# Recognizing a mixed polar and aromatic surface on a DUF2442 protein

A surface that interleaves charges with exposed rings poses a double problem: a partner must cover the nonpolar patches without stranding polar groups away from water. The DUF2442 domain-containing protein from Rhodospirillales presents such a surface, here to a helical minibinder of 94 residues. All structures and binding outcomes below are computed, and none is measured.

Target sequence: MRTPRIKSVTTLPGFKLRLEWDVGQISVVDIADIIDRYEIFAPIRENPARFDQVTIGEYGYDLHWSDLMEIPCTQLWQRSQVQAAE

Starting binder: SKMKVLKLLEAMRKVASDFFKKYGEDEEVKDEVHDLYRDINEMLGNFKIEVLSGGKISEVLTEDQINNILDRYERLHKKLPDVSMDKLYKVLSQ

Modelled complex:
């Protein structure tokens, strides 16, 4: 199965994302490590309320906070599969 | 340079979006069009996360990967010539 597209997103405490995929699956994905580690996400670390301003990118293939702050759906899907198996 | 590669990847995503807008529902080509957009979006997103945070371009992206995806654009354009490649050619000429 090809990586599905994101249909909806809801933010949760602790830099978690509740995602509905276009194949009907629902996942909770933790991205706190990404927010904490990478320089481009500094605006969210400095103002955590910005995390809630996420939007779904074109055609559902990424999540987007700004021109530079985006995460491709392939990484989110991979995390949803790994984190569920743990 | 990082900014030159960023401009190239962004131009690629814009052209892939143009293919998607016209052919995203076309049963003959929609899979190839969707795959192209997903792949360039992954490349560009990973570039932004890793390289703009201080990583090396060579650890995220190889010249072979760039050449391979450019070949996919050219092959798709040959099938679907009414989608303009000018946004991409302009950046390549710089």
């Amino acid at each position: 199965m090809r990586t599905p597209r994101i249909k909806s997103v809801t933010t949760l405490p602790g830099f978690k994302l509740r995602l509905e995929w276009d194949v009907g699956q629902i996942s909770v994905v933790d991205i706190a490590d990404i927010i904490d580690r990478y320089e481009i996400f500094a605006p969210i670390r400095e103002n955590p309320a910005r995390f809630d301003q996420v939007t779904i990118g074109e055609y559902g293939y990424d999540l987007h906070w700004s021109d530079l702050m985006e995460i491709p759906c392939t990484q989110l899907w991979q995390r949803s599969q790994v984190q569920a198996a743990e | 340079s990082k900014m030159k590669v960023l401009k190239l990847l962004e131009a690629m995503r814009k052209v892939a979006s143009d293919f998607f807008k016209k052919y995203g529902e076309d049963e003959e080509v929609k899979d190839e069009v969707h795959d192209l957009y997903r792949d360039i979006n992954e490349m560009l997103g990973n570039f932004k996360i890793e390289v703009l945070s201080g990583g090396k371009i060579s650890e995220v992206l190889t010249e072979d990967q760039i050449n391979n995806i450019l070949d996919r654009y050219e092959r798709l354009h040959k099938k679907l010539p009414d989608v303009s490649m000018d946004k991409l050619y302009k950046v390549l000429s710089q």

Each design makes replacements in the template, the best binder up to that point.

## 1. Positions 48 and 50

With threonine in place of Lys48 and phenylalanine in place of Glu50, the binder likely ranks below the template. Lys48 pairs with target Glu70 and hydrogen-bonds to the backbone of target Asp67, whereas threonine only rests against target Leu68. Phenylalanine gives up Glu50's hydrogen bond to target Tyr38 and hardly meets the ring. Either polar loss could matter.

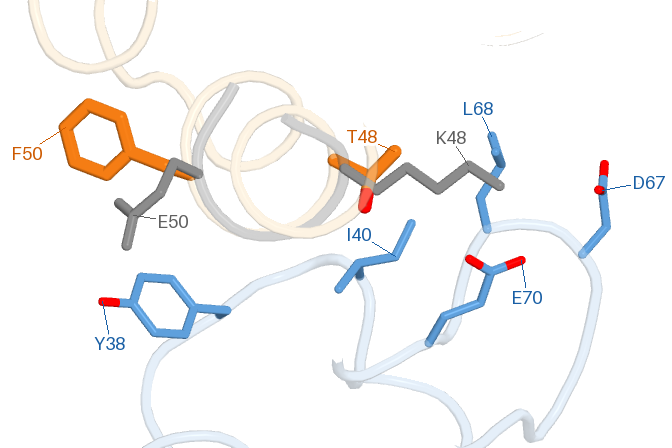
Thr48 and Phe50 near target Tyr38, Asp67 and Glu70, with old side chains gray, new ones orange and target residues blue. Only one of the repeated predictions is pictured each time, with dashes for its possible hydrogen bonds; some don't hold up in repeat predictions, and the text doesn't count them.

## 2. Positions 21, 38 and 75

Glycine in place of Lys21, glutamate in place of Arg38 and lysine in place of Arg75 strengthen the predicted interaction. Arg38 sits near the like charge of target Arg2. Glutamate removes that repulsion and hydrogen-bonds to target Thr3, still lying against target Tyr61 and Thr74. It is the plausible cause, since the other positions make little or no contact. All three replacements enter the template.

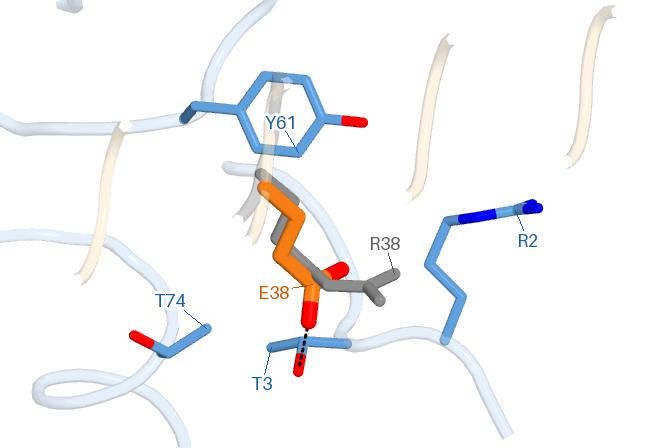
Glutamate in place of Arg38, beside target Arg2, Thr3, Tyr61 and Thr74.

## 3. Positions 20, 42 and 52

When tyrosine replaces Phe20, methionine Glu42 and histidine Leu52, predicted affinity falls. Tyrosine keeps the contact with target Tyr59 and Tyr61 and adds a hydrogen bond to target Arg5, while histidine adds contact with target Ile40. Methionine, however, loses Glu42's hydrogen bond to target Thr74, which may outweigh these gains.

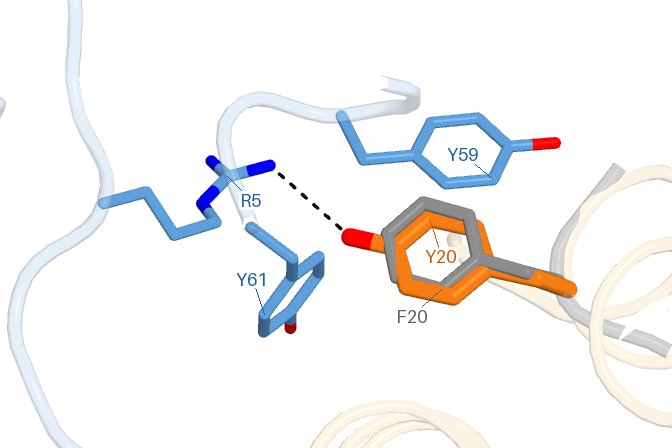
Tyrosine in place of Phe20, beside target Arg5, Tyr59 and Tyr61.

## 4. Positions 13, 37, 46 and 50

The design with isoleucine in place of Arg13, lysine in place of Tyr37, aspartate in place of Asn46 and histidine in place of Glu50 is expected to bind much worse. The salt bridge from Arg13 to target Glu70 disappears, as does Glu50's hydrogen bond to target Tyr38. Lys37 pairs with target Glu58 but leaves target Tyr59, and the new pairing evidently cannot compensate. Position 46 stays peripheral.

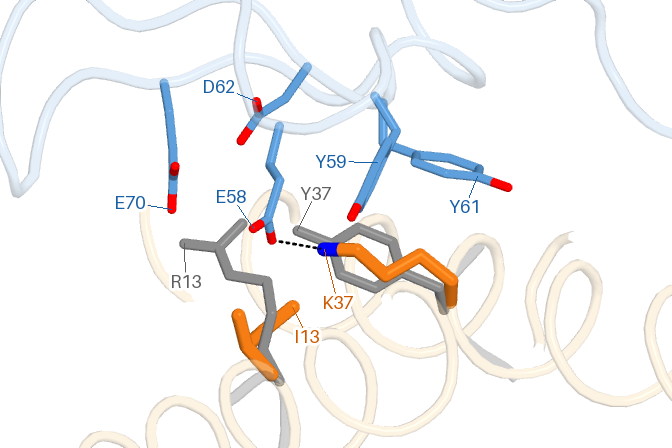
Lys37 and Ile13 near target Glu58, Tyr59, Tyr61 and Glu70.

## 5. Positions 13, 38 and 48

With phenylalanine in place of Arg13, aspartate in place of Glu38 and isoleucine in place of Lys48, the binder likely ranks far below the template. No reliable binding arrangement emerges. Stripping away the positive partners of target Glu70 is a reasonable suspect, although the shorter acid at 38 may contribute.

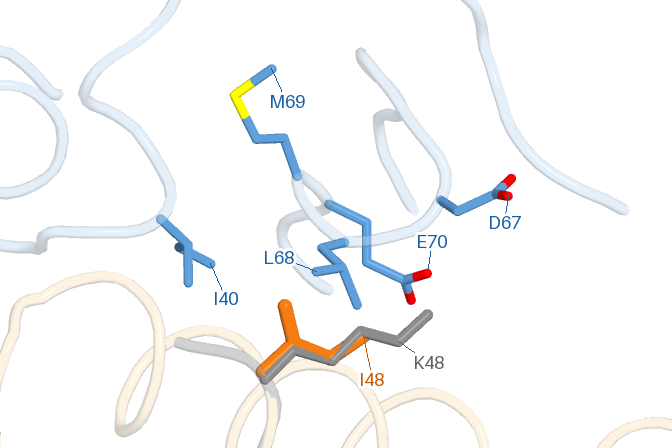
Isoleucine in place of Lys48, overlaid on the template's pose near target Asp67, Leu68 and Glu70.

## 6. Positions 38 and 46

Tyrosine in place of Glu38 and valine in place of Asn46 greatly weaken the modelled interaction. The tyrosine preserves glutamate's contacts with target Thr3, Tyr61 and Thr74, valine remains marginal, and binder Ser53 loses a hydrogen bond to the backbone of target Ile40. These small shifts do not explain so large a decline.

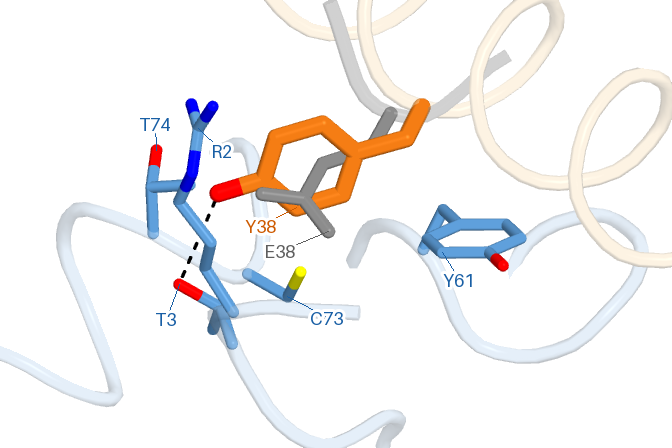
Tyrosine in place of binder Glu38, beside target Arg2, Thr3, Tyr61 and Thr74.

## 7. Positions 13, 38 and 42

When isoleucine replaces Arg13, alanine Glu38 and aspartate Glu42, predicted affinity falls sharply. Isoleucine cannot pair with target Glu70, and alanine retains target Tyr61 but reaches neither Thr3 nor Thr74. Aspartate still hydrogen-bonds to Thr74 without lying against it. Lost charge and lost reach probably combine.

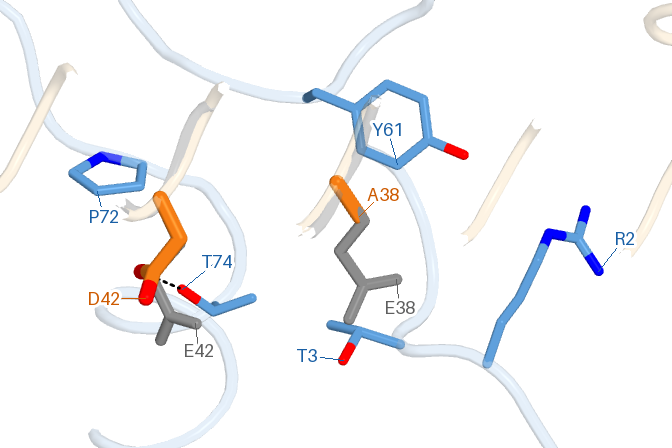
Ala38 and Asp42 near target Thr3, Tyr61 and Thr74.

## 8. Positions 13, 17, 38 and 42

The design with lysine in place of Arg13, phenylalanine in place of Ser17, alanine in place of Glu38 and glutamine in place of Glu42 probably binds much worse. Lysine pairs with target Asp62 instead of Glu70. Phenylalanine trades serine's hydrogen bonds to target Glu58 and Tyr59 for simple contact, and alanine again misses target Thr3 and Thr74. Glutamine preserves Glu42's contacts, making it the least likely culprit.

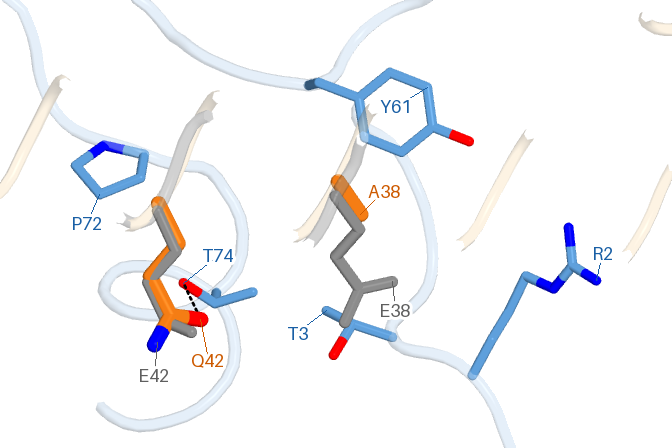
Ala38 and Gln42 near target Thr3, Tyr61 and Thr74.

## 9. Positions 42, 48 and 49

With arginine in place of both Glu42 and Ile49, and glutamate in place of Lys48, the binder likely ranks far below the template. The complex cannot be modelled with confidence. In the template's geometry, Glu48 would face the like charge of target Glu70, and Arg49 would bring charge where isoleucine lies against target Tyr38 and Ile71.

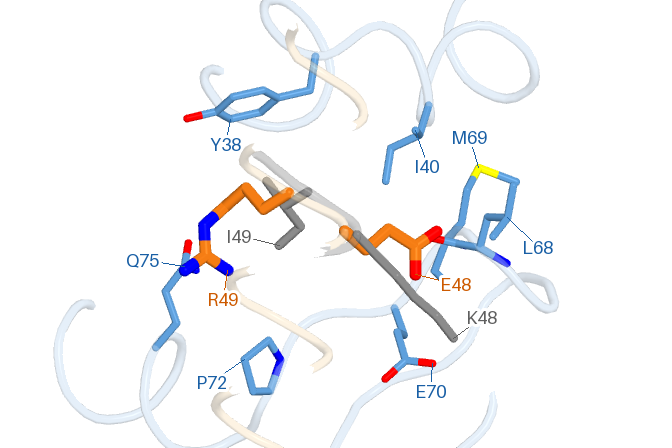
Arg49 and Glu48 overlaid on the template's pose near target Tyr38, Ile40 and Glu70.

## 10. Positions 17 and 42

Arginine in place of Ser17 and valine in place of Glu42 weaken the predicted interaction. Arginine touches target Glu58 without forming a salt bridge, and serine's hydrogen bonds are gone. Valine meets target Thr74 but has no polar group to offer it. Contact alone seems a poor substitute for hydrogen bonding here.

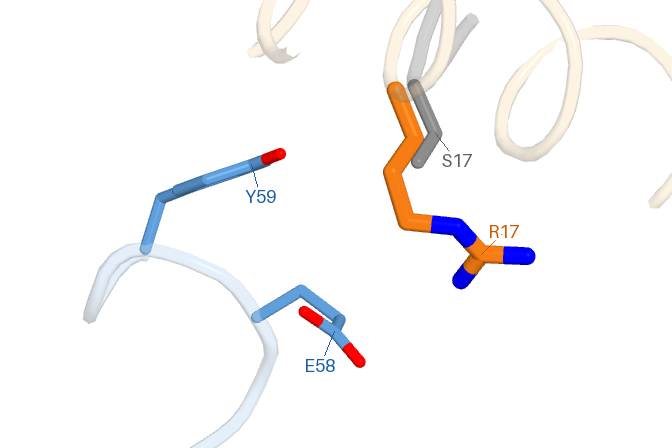
Arginine in place of Ser17, beside target Glu58 and Tyr59.

## 11. Positions 6 and 20

When phenylalanine replaces Leu6 and isoleucine Phe20, predicted affinity falls. Phe6 settles against target Leu68, while binder Leu52 loses that contact. Ile20 keeps target Tyr59 but loses Tyr61, suggesting that a broad ring spans these tyrosines better than a branched chain.

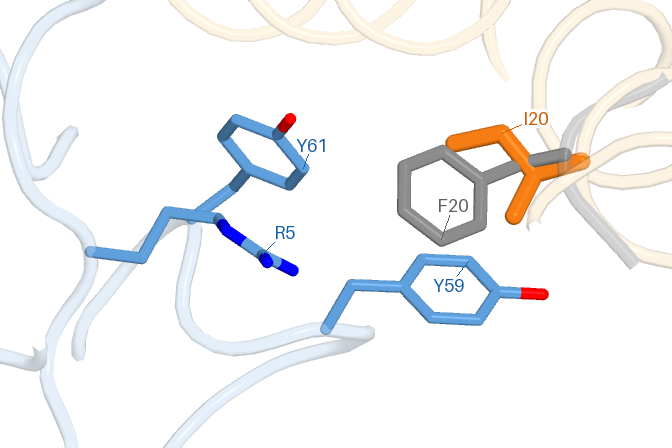
Isoleucine in place of Phe20, beside target Tyr59 and Tyr61.

## 12. Positions 17, 20, 38 and 53

The design with arginine in place of Ser17, isoleucine in place of Glu38 and tyrosine in place of both Phe20 and Ser53 is expected to bind much worse. Arg17 now pairs with target Glu58, and Tyr20 hydrogen-bonds to target Arg5 and Tyr61. Yet Ser17's hydrogen bonds vanish, along with those from position 38 to target Thr3 and from position 53 to the backbone of target Glu39 and Ile40. The losses apparently dominate.

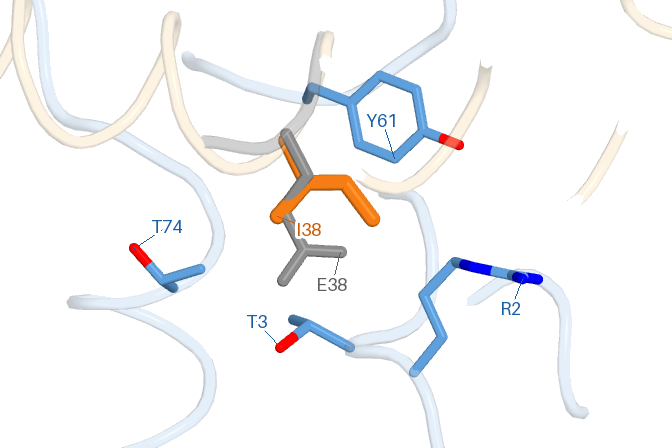
Isoleucine in place of Glu38, beside target Arg2, Thr3, Tyr61 and Thr74.

## 13. Positions 31 and 49

With proline in place of Asp31 and methionine in place of Ile49, the binder likely ranks alongside the template, which is retained. Proline gives up a salt bridge to target Arg2. Methionine keeps target Tyr38 and exchanges Ile71 for Phe41. Unless the effects cancel, that bridge is dispensable and the nonpolar patch accepts either shape.

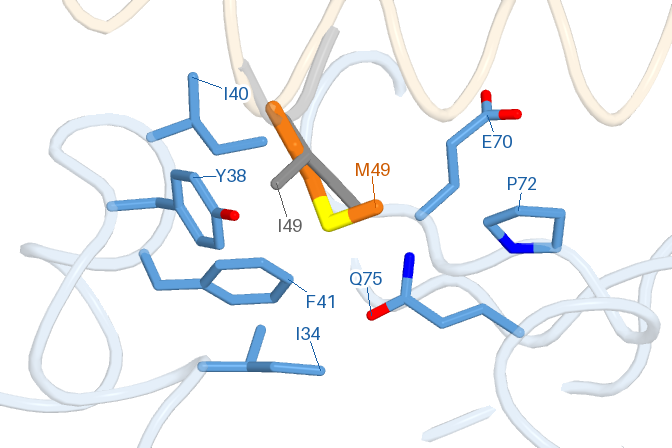
Methionine in place of Ile49, beside target Tyr38, Ile40 and Phe41.

## 14. Positions 13 and 52

Glutamate in place of Arg13 and asparagine in place of Leu52 greatly weaken the predicted interaction, leaving no dependable pose. The first would set an acid against target Glu70, and the second a small polar amide against the nonpolar target Leu68. Either mismatch could be responsible.

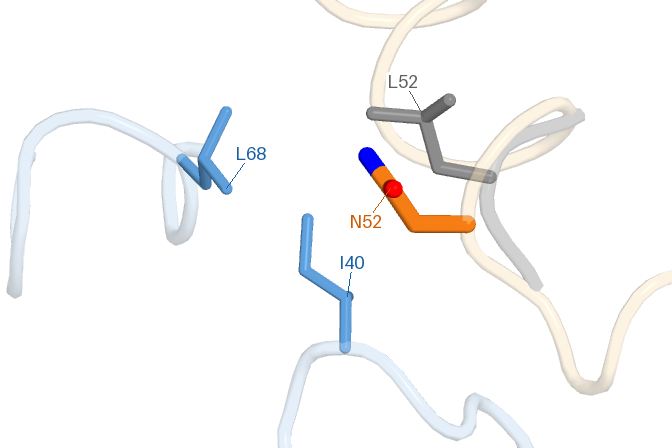
Asparagine in place of Leu52, beside target Ile40 and Leu68.

## 15. Positions 45 and 46

When tyrosine replaces Gly45 and glutamine Asn46, predicted affinity rises. Glycine only grazes the target, whereas the ring lies across target Glu70, Ile71, Pro72 and Gln75, apparently filling vacant space. Gln46 remains marginal. Binder Arg13 gains a salt bridge to target Asp62 and binder Glu42 a hydrogen bond to target Gln75, although binder Glu38 loses its bond to Thr3. Both replacements enter the template.

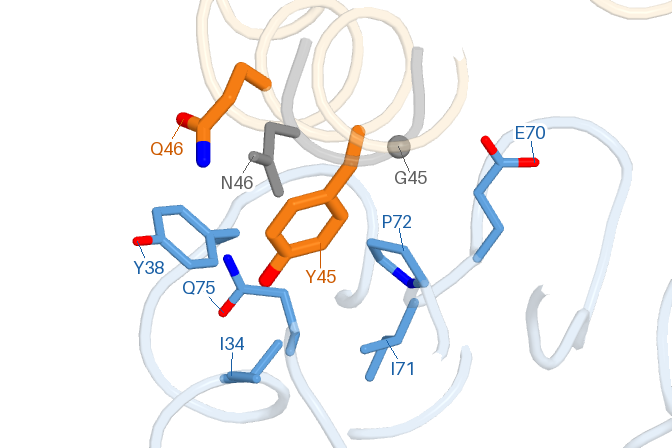
Tyr45 and Gln46 near target Glu70, Ile71, Pro72 and Gln75.

## 16. Positions 20 and 45

The design with alanine in place of Phe20 and aspartate in place of Tyr45 probably binds much worse, and its placement is uncertain. Alanine would uncover target Arg5, Tyr59 and Tyr61, while aspartate would put negative charge near target Glu70. The rings go together, so their contributions cannot be separated.

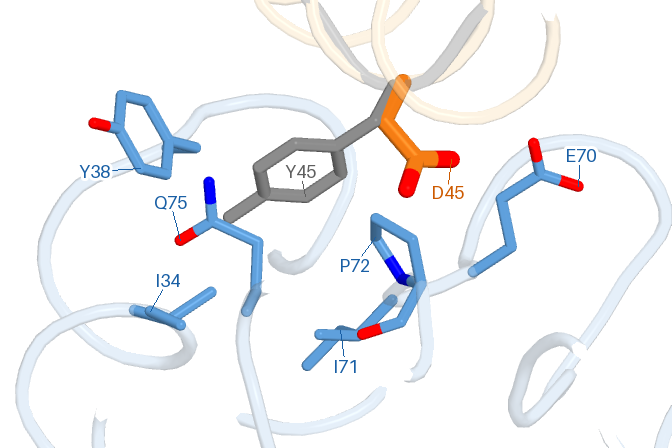
Aspartate in place of Tyr45, overlaid on the template's pose near target Glu70, Ile71 and Pro72.

## 17. Positions 37, 46, 52 and 73

With methionine in place of Tyr37, asparagine in place of Gln46, tyrosine in place of Leu52 and histidine in place of Tyr73, the binder likely ranks above the template. Methionine keeps target Tyr61 but releases Glu58 and Tyr59. Binder Lys14 now pairs with Glu58, and binder His34 hydrogen-bonds to Tyr61. Tyr52 still covers target Leu68, while positions 46 and 73 make no lasting contact. The rearrangement may help, but no single replacement can be credited. All four are kept.

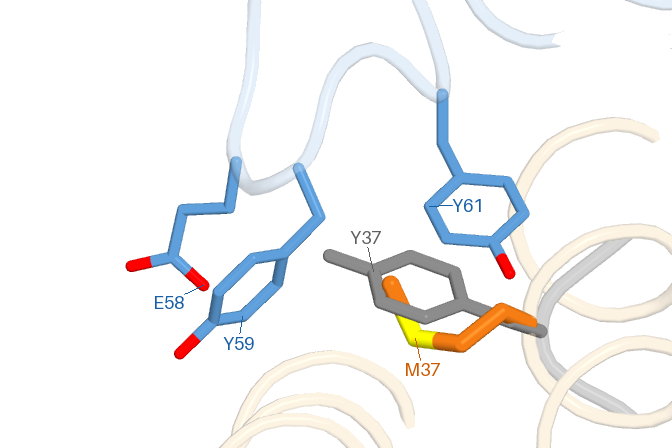
Methionine in place of Tyr37, beside target Glu58, Tyr59 and Tyr61.

## What the target asks of a binder

Design 17 is the best overall, with a confidently modelled interface and predicted binding far better than the starting binder's.

Final binder: SKMKVLKLLEAMRKVASDFFGKYGEDEEVKDEVHDLMEDINEMLYNFKIEVYSGGKISEVLTEDQINNILDRHEKLHKKLPDVSMDKLYKVLSQ

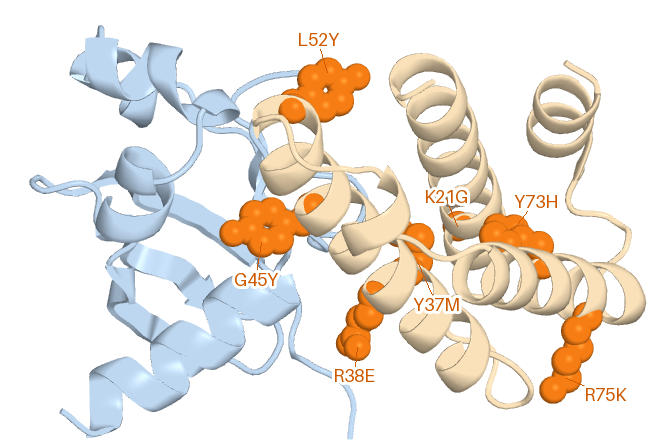
The final complex, with the target pale blue, the binder pale orange and side chains that differ from the start as orange spheres.

The predictions favor positive charge facing the target's acids: binder Arg13 and Lys48 at Glu70, with Arg13 also reaching Asp62. They favor glutamate at binder positions 38 and 42, near target Thr3, Thr74 and Gln75, and small hydrogen-bonding serines at 17 and 53.

Nonpolar cover comes from binder Phe20 over target Tyr59 and Tyr61, Met37 against Tyr61, and Tyr45 over Ile71 and Pro72. Isoleucine or methionine suits position 49, beside target Tyr38, and leucine or tyrosine suits position 52, against target Leu68.

The predictions discourage acids at binder positions 13, 45 and 48, positive charge at 38, small side chains at 20, and trading hydrogen bonds for bulk at 17 or 42. Because replacements always come in groups, each preference remains an inference.